# A minibinder at the FKBP-type domain of trigger factor

The starting design is a 64-residue minibinder set against the FKBP-type PPIase domain of trigger factor from Anaplasma phagocytophilum.

Target: GDRVTISYRSAFKGKALRGGSAQGFTFVLGKGQLLEQFERQIVGMKKGESKEFKLEFPLDYMAKHFAGKEVDMHVTVERLSVKDEI

Starting design: SPNRLIFATEKDLREILKKQGFEKQFDYVLKKLKESGFDQPVEFIFKDKNGNETEMRFQLVEEQ

In silico complex, binder last:
Amino acid sequence: GDRVTISYRSAFKGKALRGGSAQGFTFVLGKGQLLEQFERQIVGMKKGESKEFKLEFPLDYMAKHFAGKEVDMHVTVERLSVKDEI
Amino acid sequence: SPNRLIFATEKDLREILKKQGFEKQFDYVLKKLKESGFDQPVEFIFKDKNGNETEMRFQLVEEQ
């Protein structure tokens, strides 16, 4: 899958989450490195594009504080790199 | 292999590591997350006594 570099920030119950943000986080699409819903929101985004969405955590999420809840996310795609398949 | 990013409070982190059999590593993991995890995720590789490796990635969060 493509290699993507993002920045994000988040709010929970209307308040910013300390540590719910990153600048320049790089991952590979399709490798399960993010929650599926989070990754699917990034699929199709272009370099420089920003998007806001509600990220719903599954009921069985390992971090109980967030299980079954939602967080407001703001994401910007900083870079897209094609990972050739050979 | 998948290494899903887990957003975790300090309480969540303790309970996750306890359930995974890595409670003894909690202080180390928390220290590393506080050193860098508020601004980015941090990946950890844990080994059990059989040599099996478990990879987990956390970002420490706090409500403001």

All structures and changes in binding described here are computed, and none has been checked by measurement.

Binder F7 rests against target Y8 and F57, while the preceding loop follows target Q33 to L35. The binder's first helix meets target M62 to H65, its Q59 hydrogen-bonds to target Y8, and its tail lies along target R18, G19 and F66. Each mutant is built on, and compared with, the best design so far, called the reference. Residues belong to the binder unless marked as the target's.

## The N-terminal loop

Once R4Q is introduced, the predicted interaction with the target strengthens. Glutamine lies against target L34 and L35, as arginine does, so the local contacts offer no clear explanation. Elsewhere, V61 reaches target L17 and Q20 draws away from target M62. This mutant becomes the reference.

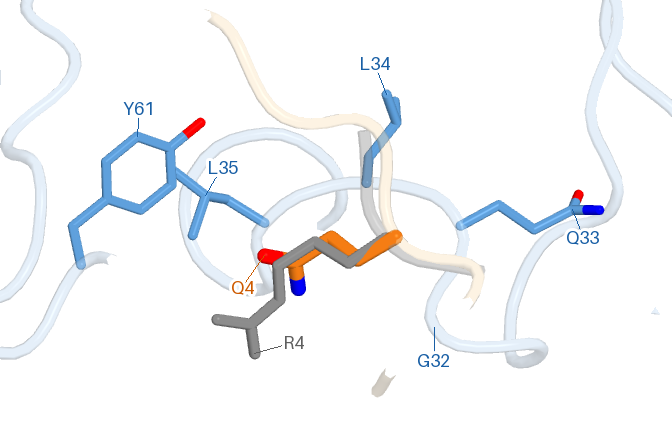
R4Q near target Q33, L34 and L35, with the old side chain gray, the new one orange and target residues blue. Each close-up shows one of several predicted models, with close polar atoms joined by dashes; the discussion ignores those that don't recur across predictions.

According to the structural model, Q4D/F38Y decreases binding. The shorter, charged aspartate only grazes target L34 and L35. Y38 stays against target R18 and G19 but lacks the backbone hydrogen bond that F38 makes to the latter. Either loss could matter, and neither replacement is kept.

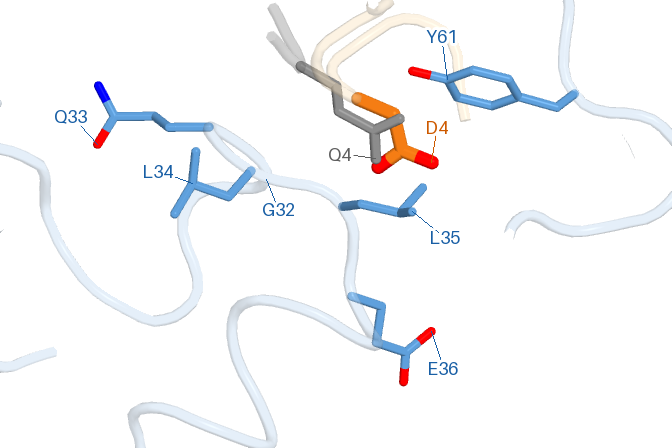
Q4D beside target G32, L34 and L35.

## The central loop, third strand and tail

D39L/V61K is expected to lower affinity sharply, and the mutant cannot be placed reliably on the target. In the reference, D39 is peripheral, whereas V61 sits among target L17, G19 and F66. A charged lysine may suit that nonpolar patch poorly, although its effect is not isolated. The reference stands.

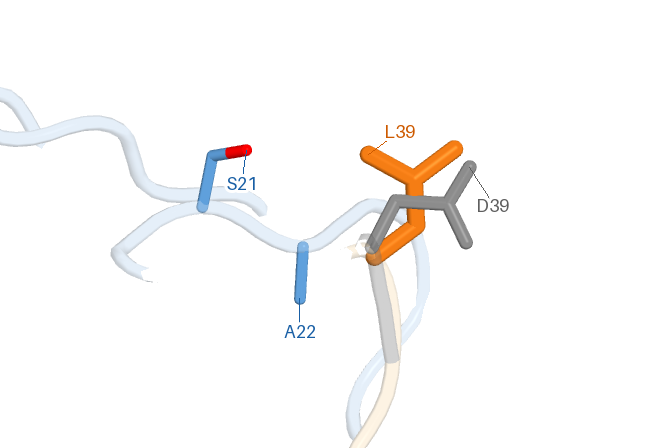
D39L, overlaid on the reference pose, near target S21 and A22.

If D39Q/R57S/V61L/Q64E were made, binding would probably be severely compromised. Q39 remains peripheral, and S57 gives up arginine's faint contact with target F25 and Q33. Both L61 and E64 lose target L17, and E64 also lacks the hydrogen bond to the backbone of target A16. A loosened tail may contribute, and the set is dropped.

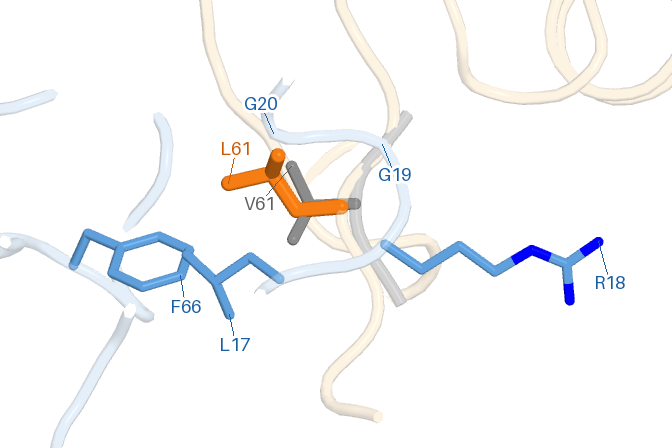
V61L among target L17, G19 and F66.

Once S1N/Q40A/P41K/R57V is introduced, the modelled interaction weakens greatly, leaving no dependable binding arrangement. Of the original residues, only P41 has a firm contact, with target F25. Exchanging its rigid ring for a flexible, charged chain is one possible cause. The reference is retained.

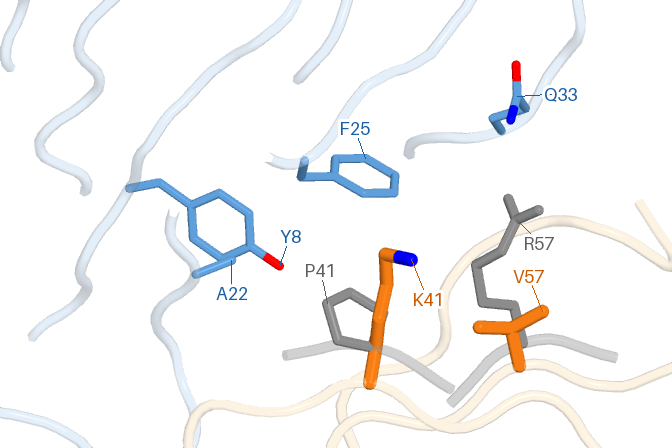
P41K and R57V near target A22, F25 and Q33.

## The aromatic center and its flanks

According to the structural model, L5V/F7V/E62M/E63Q decreases binding drastically, and the binder's placement becomes uncertain. Valine is probably too small to span target Y8, F38, F57 and F66 as F7 does, and methionine cannot reproduce the salt bridge from E62 to target R18. The four effects cannot be separated, and none of the replacements is kept.

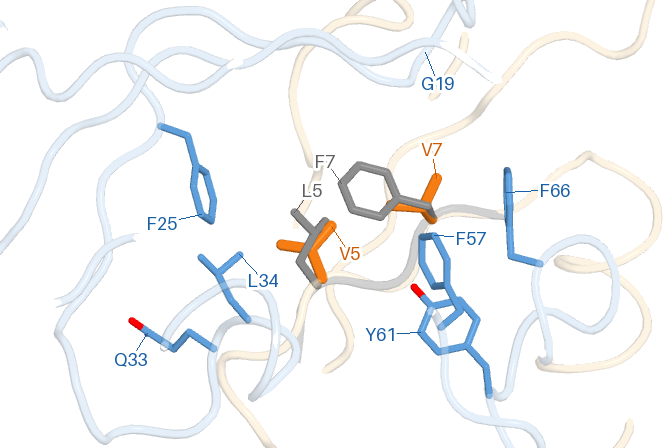
F7V and L5V, overlaid on the reference pose, with target L34, F57, Y61 and F66.

Q4E/R57L/Q59R/E62A is expected to lower affinity steeply, with no reliable complex emerging. In the reference, Q59 hydrogen-bonds to target Y8 and to the backbone of target G19 and S21, a network that the longer arginine may not fit. Alanine also removes the salt bridge to target R18. The mutant is discarded.

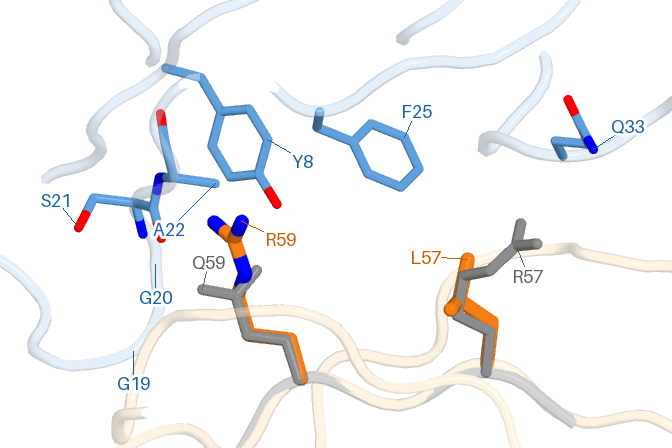
Q59R and R57L, overlaid on the reference pose, with target Y8, G19, S21 and F25.

If Q4H/D12Y were made, binding would probably be badly impaired, and the model settles on no convincing orientation. D12 normally accepts hydrogen bonds from the backbone of target K64 and H65, which a bulky tyrosine is unlikely to match. H4 may also contribute, and the reference stays.

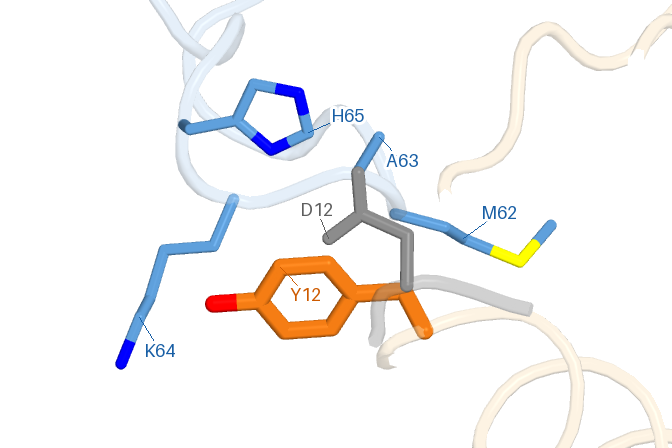
D12Y beside target A63, K64 and H65.

Once F7Y/Q20F/V61T/E63A is introduced, the predicted interaction weakens markedly. The contacts explain little: T61 and A63 keep the existing partners, and F20 sits more firmly on target M62. Y7 loses target F38, perhaps because its hydroxyl fits poorly among the aromatic rings. The set is not adopted.

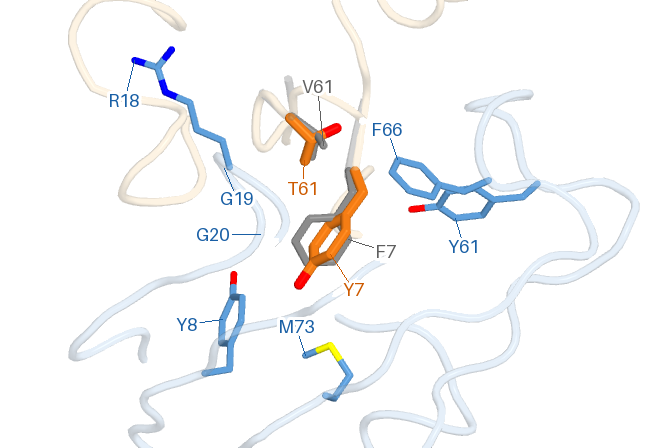
F7Y and V61T with target Y8, G19, Y61 and F66.

According to the structural model, L5Q/I16L greatly decreases binding. Q5 gains a hydrogen bond to target Y8, but F7 loses contact with that ring, Q59 parts from target G19, and L16 misses target A63. The new polar bond may come at the expense of nearby packing. The reference is unchanged.

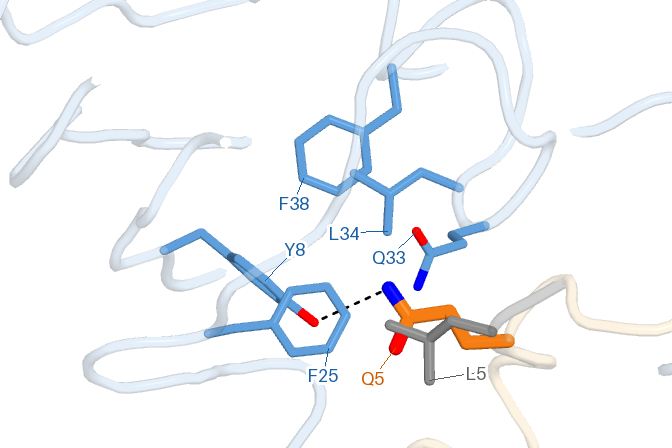
L5Q near target Y8, Q33 and L34.

## Around the target's glycine-rich loop

V61A is expected to leave affinity essentially intact. Alanine keeps target F66 while releasing target L17 and G19, which suggests that valine's extra reach is dispensable. The reference keeps V61.

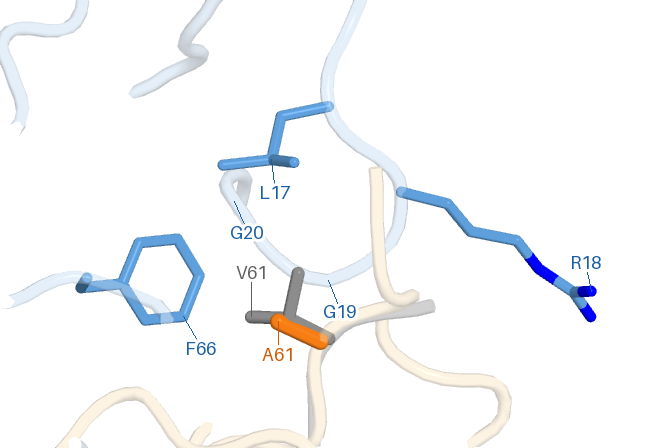
V61A beside target L17, G19 and F66.

If F38I were made, binding would probably be about the same. Isoleucine holds target R18 but loses both packing and the backbone hydrogen bond with target G19. A new hydrogen bond from D39 to target S21 may compensate. The replacement is not carried forward.

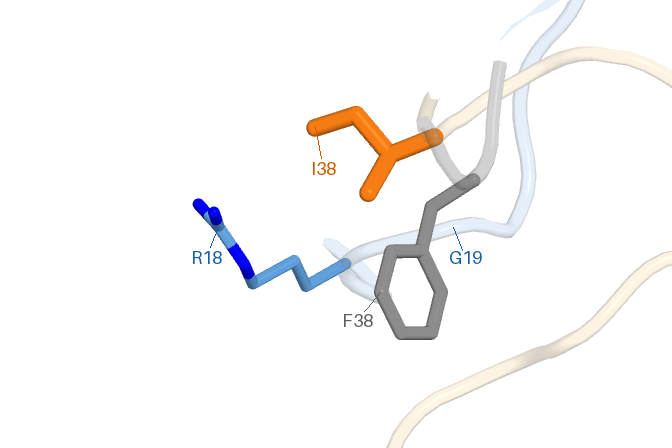
F38I beside target R18 and G19.

## The tail and first helix at target H65

Once V61T/E63I is introduced, the computed interaction strengthens. Threonine preserves valine's contacts and adds a hydrogen bond to the backbone of target G19. Whereas E63 meets only target H65, I63 also reaches the hydrophobic target residues F12, L17 and F66. T9, K11 and D12 gain contacts with target H65 as well. Either replacement could supply the benefit, and both enter the reference.

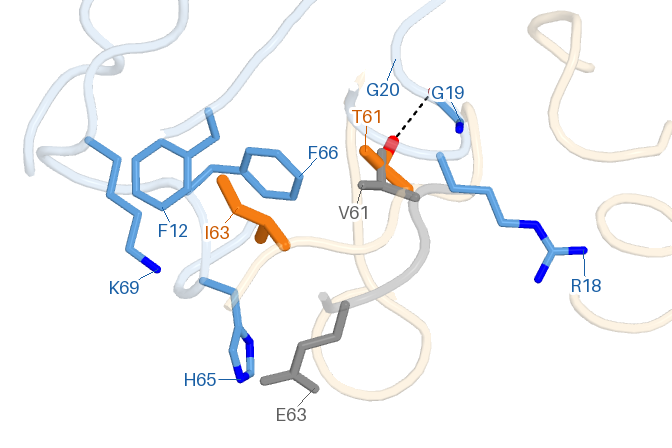
V61T and E63I with target F12, G19, H65 and F66.

According to the structural model, D12P decreases binding sharply. Proline still touches target A63 and H65, but the hydrogen bonds to the backbone of target K64 and H65, and to the histidine side chain, disappear. This suggests that the carboxylate matters, although proline may also distort the helix. D12 is retained.

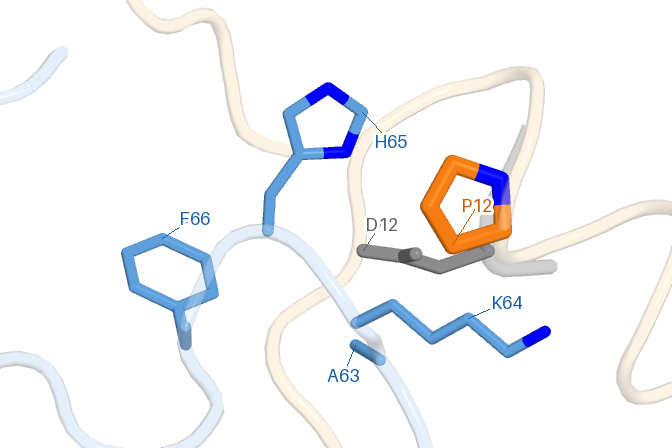
D12P beside target A63, K64 and H65.

## The rim and outer surface

N3P/F38Y/R57L/T61A is expected to raise affinity. P3 forms a backbone hydrogen bond with target Q33, which asparagine merely brushes, and may stiffen the loop. Y38 and L57 keep their predecessors' partners, while A61 gives up target L17 and the hydrogen bond to target G19. F7 and Q59 close in on target G20, and Q4 leaves target L34 and L35. No single replacement can be credited, and all four join the reference.

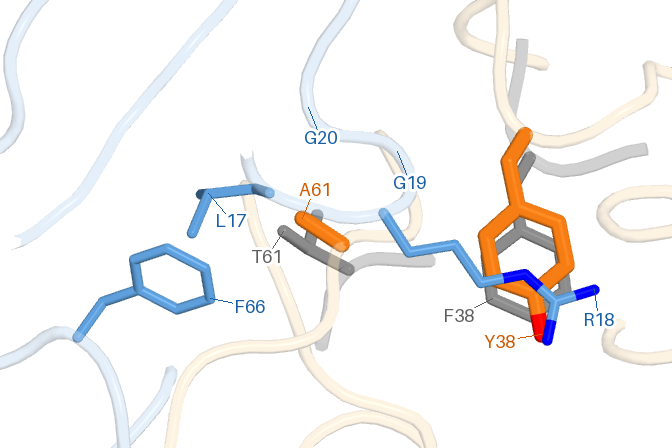
T61A and F38Y with target L17, R18, G19 and F66.

If S36A/K49E were made, binding would probably be largely untouched. Neither position makes lasting contact with the target before or after, and the small shifts elsewhere appear to balance out. The pair is not kept.

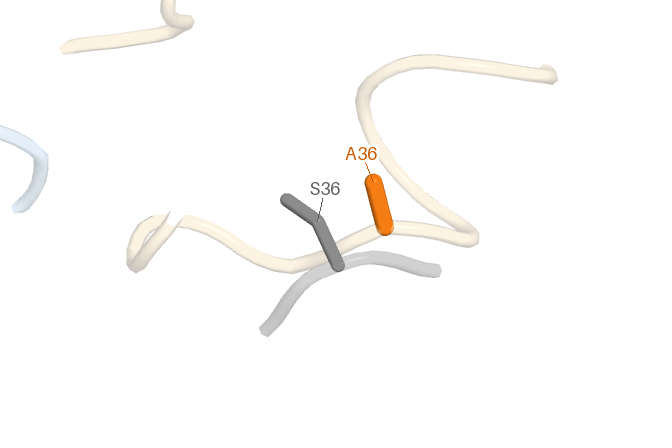
S36A, with no target residue near enough to be drawn.

## The interface as a whole

The best design carries N3P/R4Q/F38Y/R57L/V61A/E63I and is predicted to bind far better than the starting design, in a confidently modelled complex.

Final design: SPPQLIFATEKDLREILKKQGFEKQFDYVLKKLKESGYDQPVEFIFKDKNGNETEMLFQLAEIQ

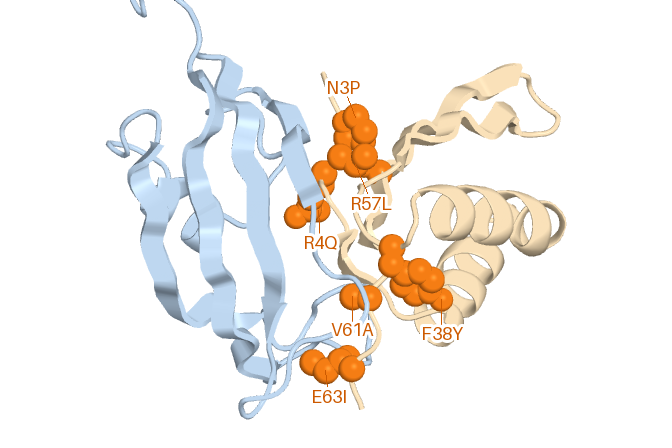
The final complex, with the target pale blue, the binder pale orange and side chains that differ from the start as orange spheres.

The predictions favor phenylalanine at binder position 7 against the target's aromatic cluster, aspartate at 12 to hydrogen-bond with target K64 and H65, and glutamine at 59 beside target Y8. They also favor leucine at 5, proline at 41 and a hydrophobic isoleucine at 63, although support for all of these except D12 comes from contacts and combined replacements. Position 61 accepts compact alanine, valine or threonine, and position 38 accepts aromatic or branched nonpolar side chains against target R18.

The clearest change to avoid is proline at 12. Combined mutants also fare poorly in the predictions when they contain tyrosine at 12, valine or tyrosine at 7, arginine at 59, lysine or leucine at 61, or an acid at 4, where glutamine is preferred.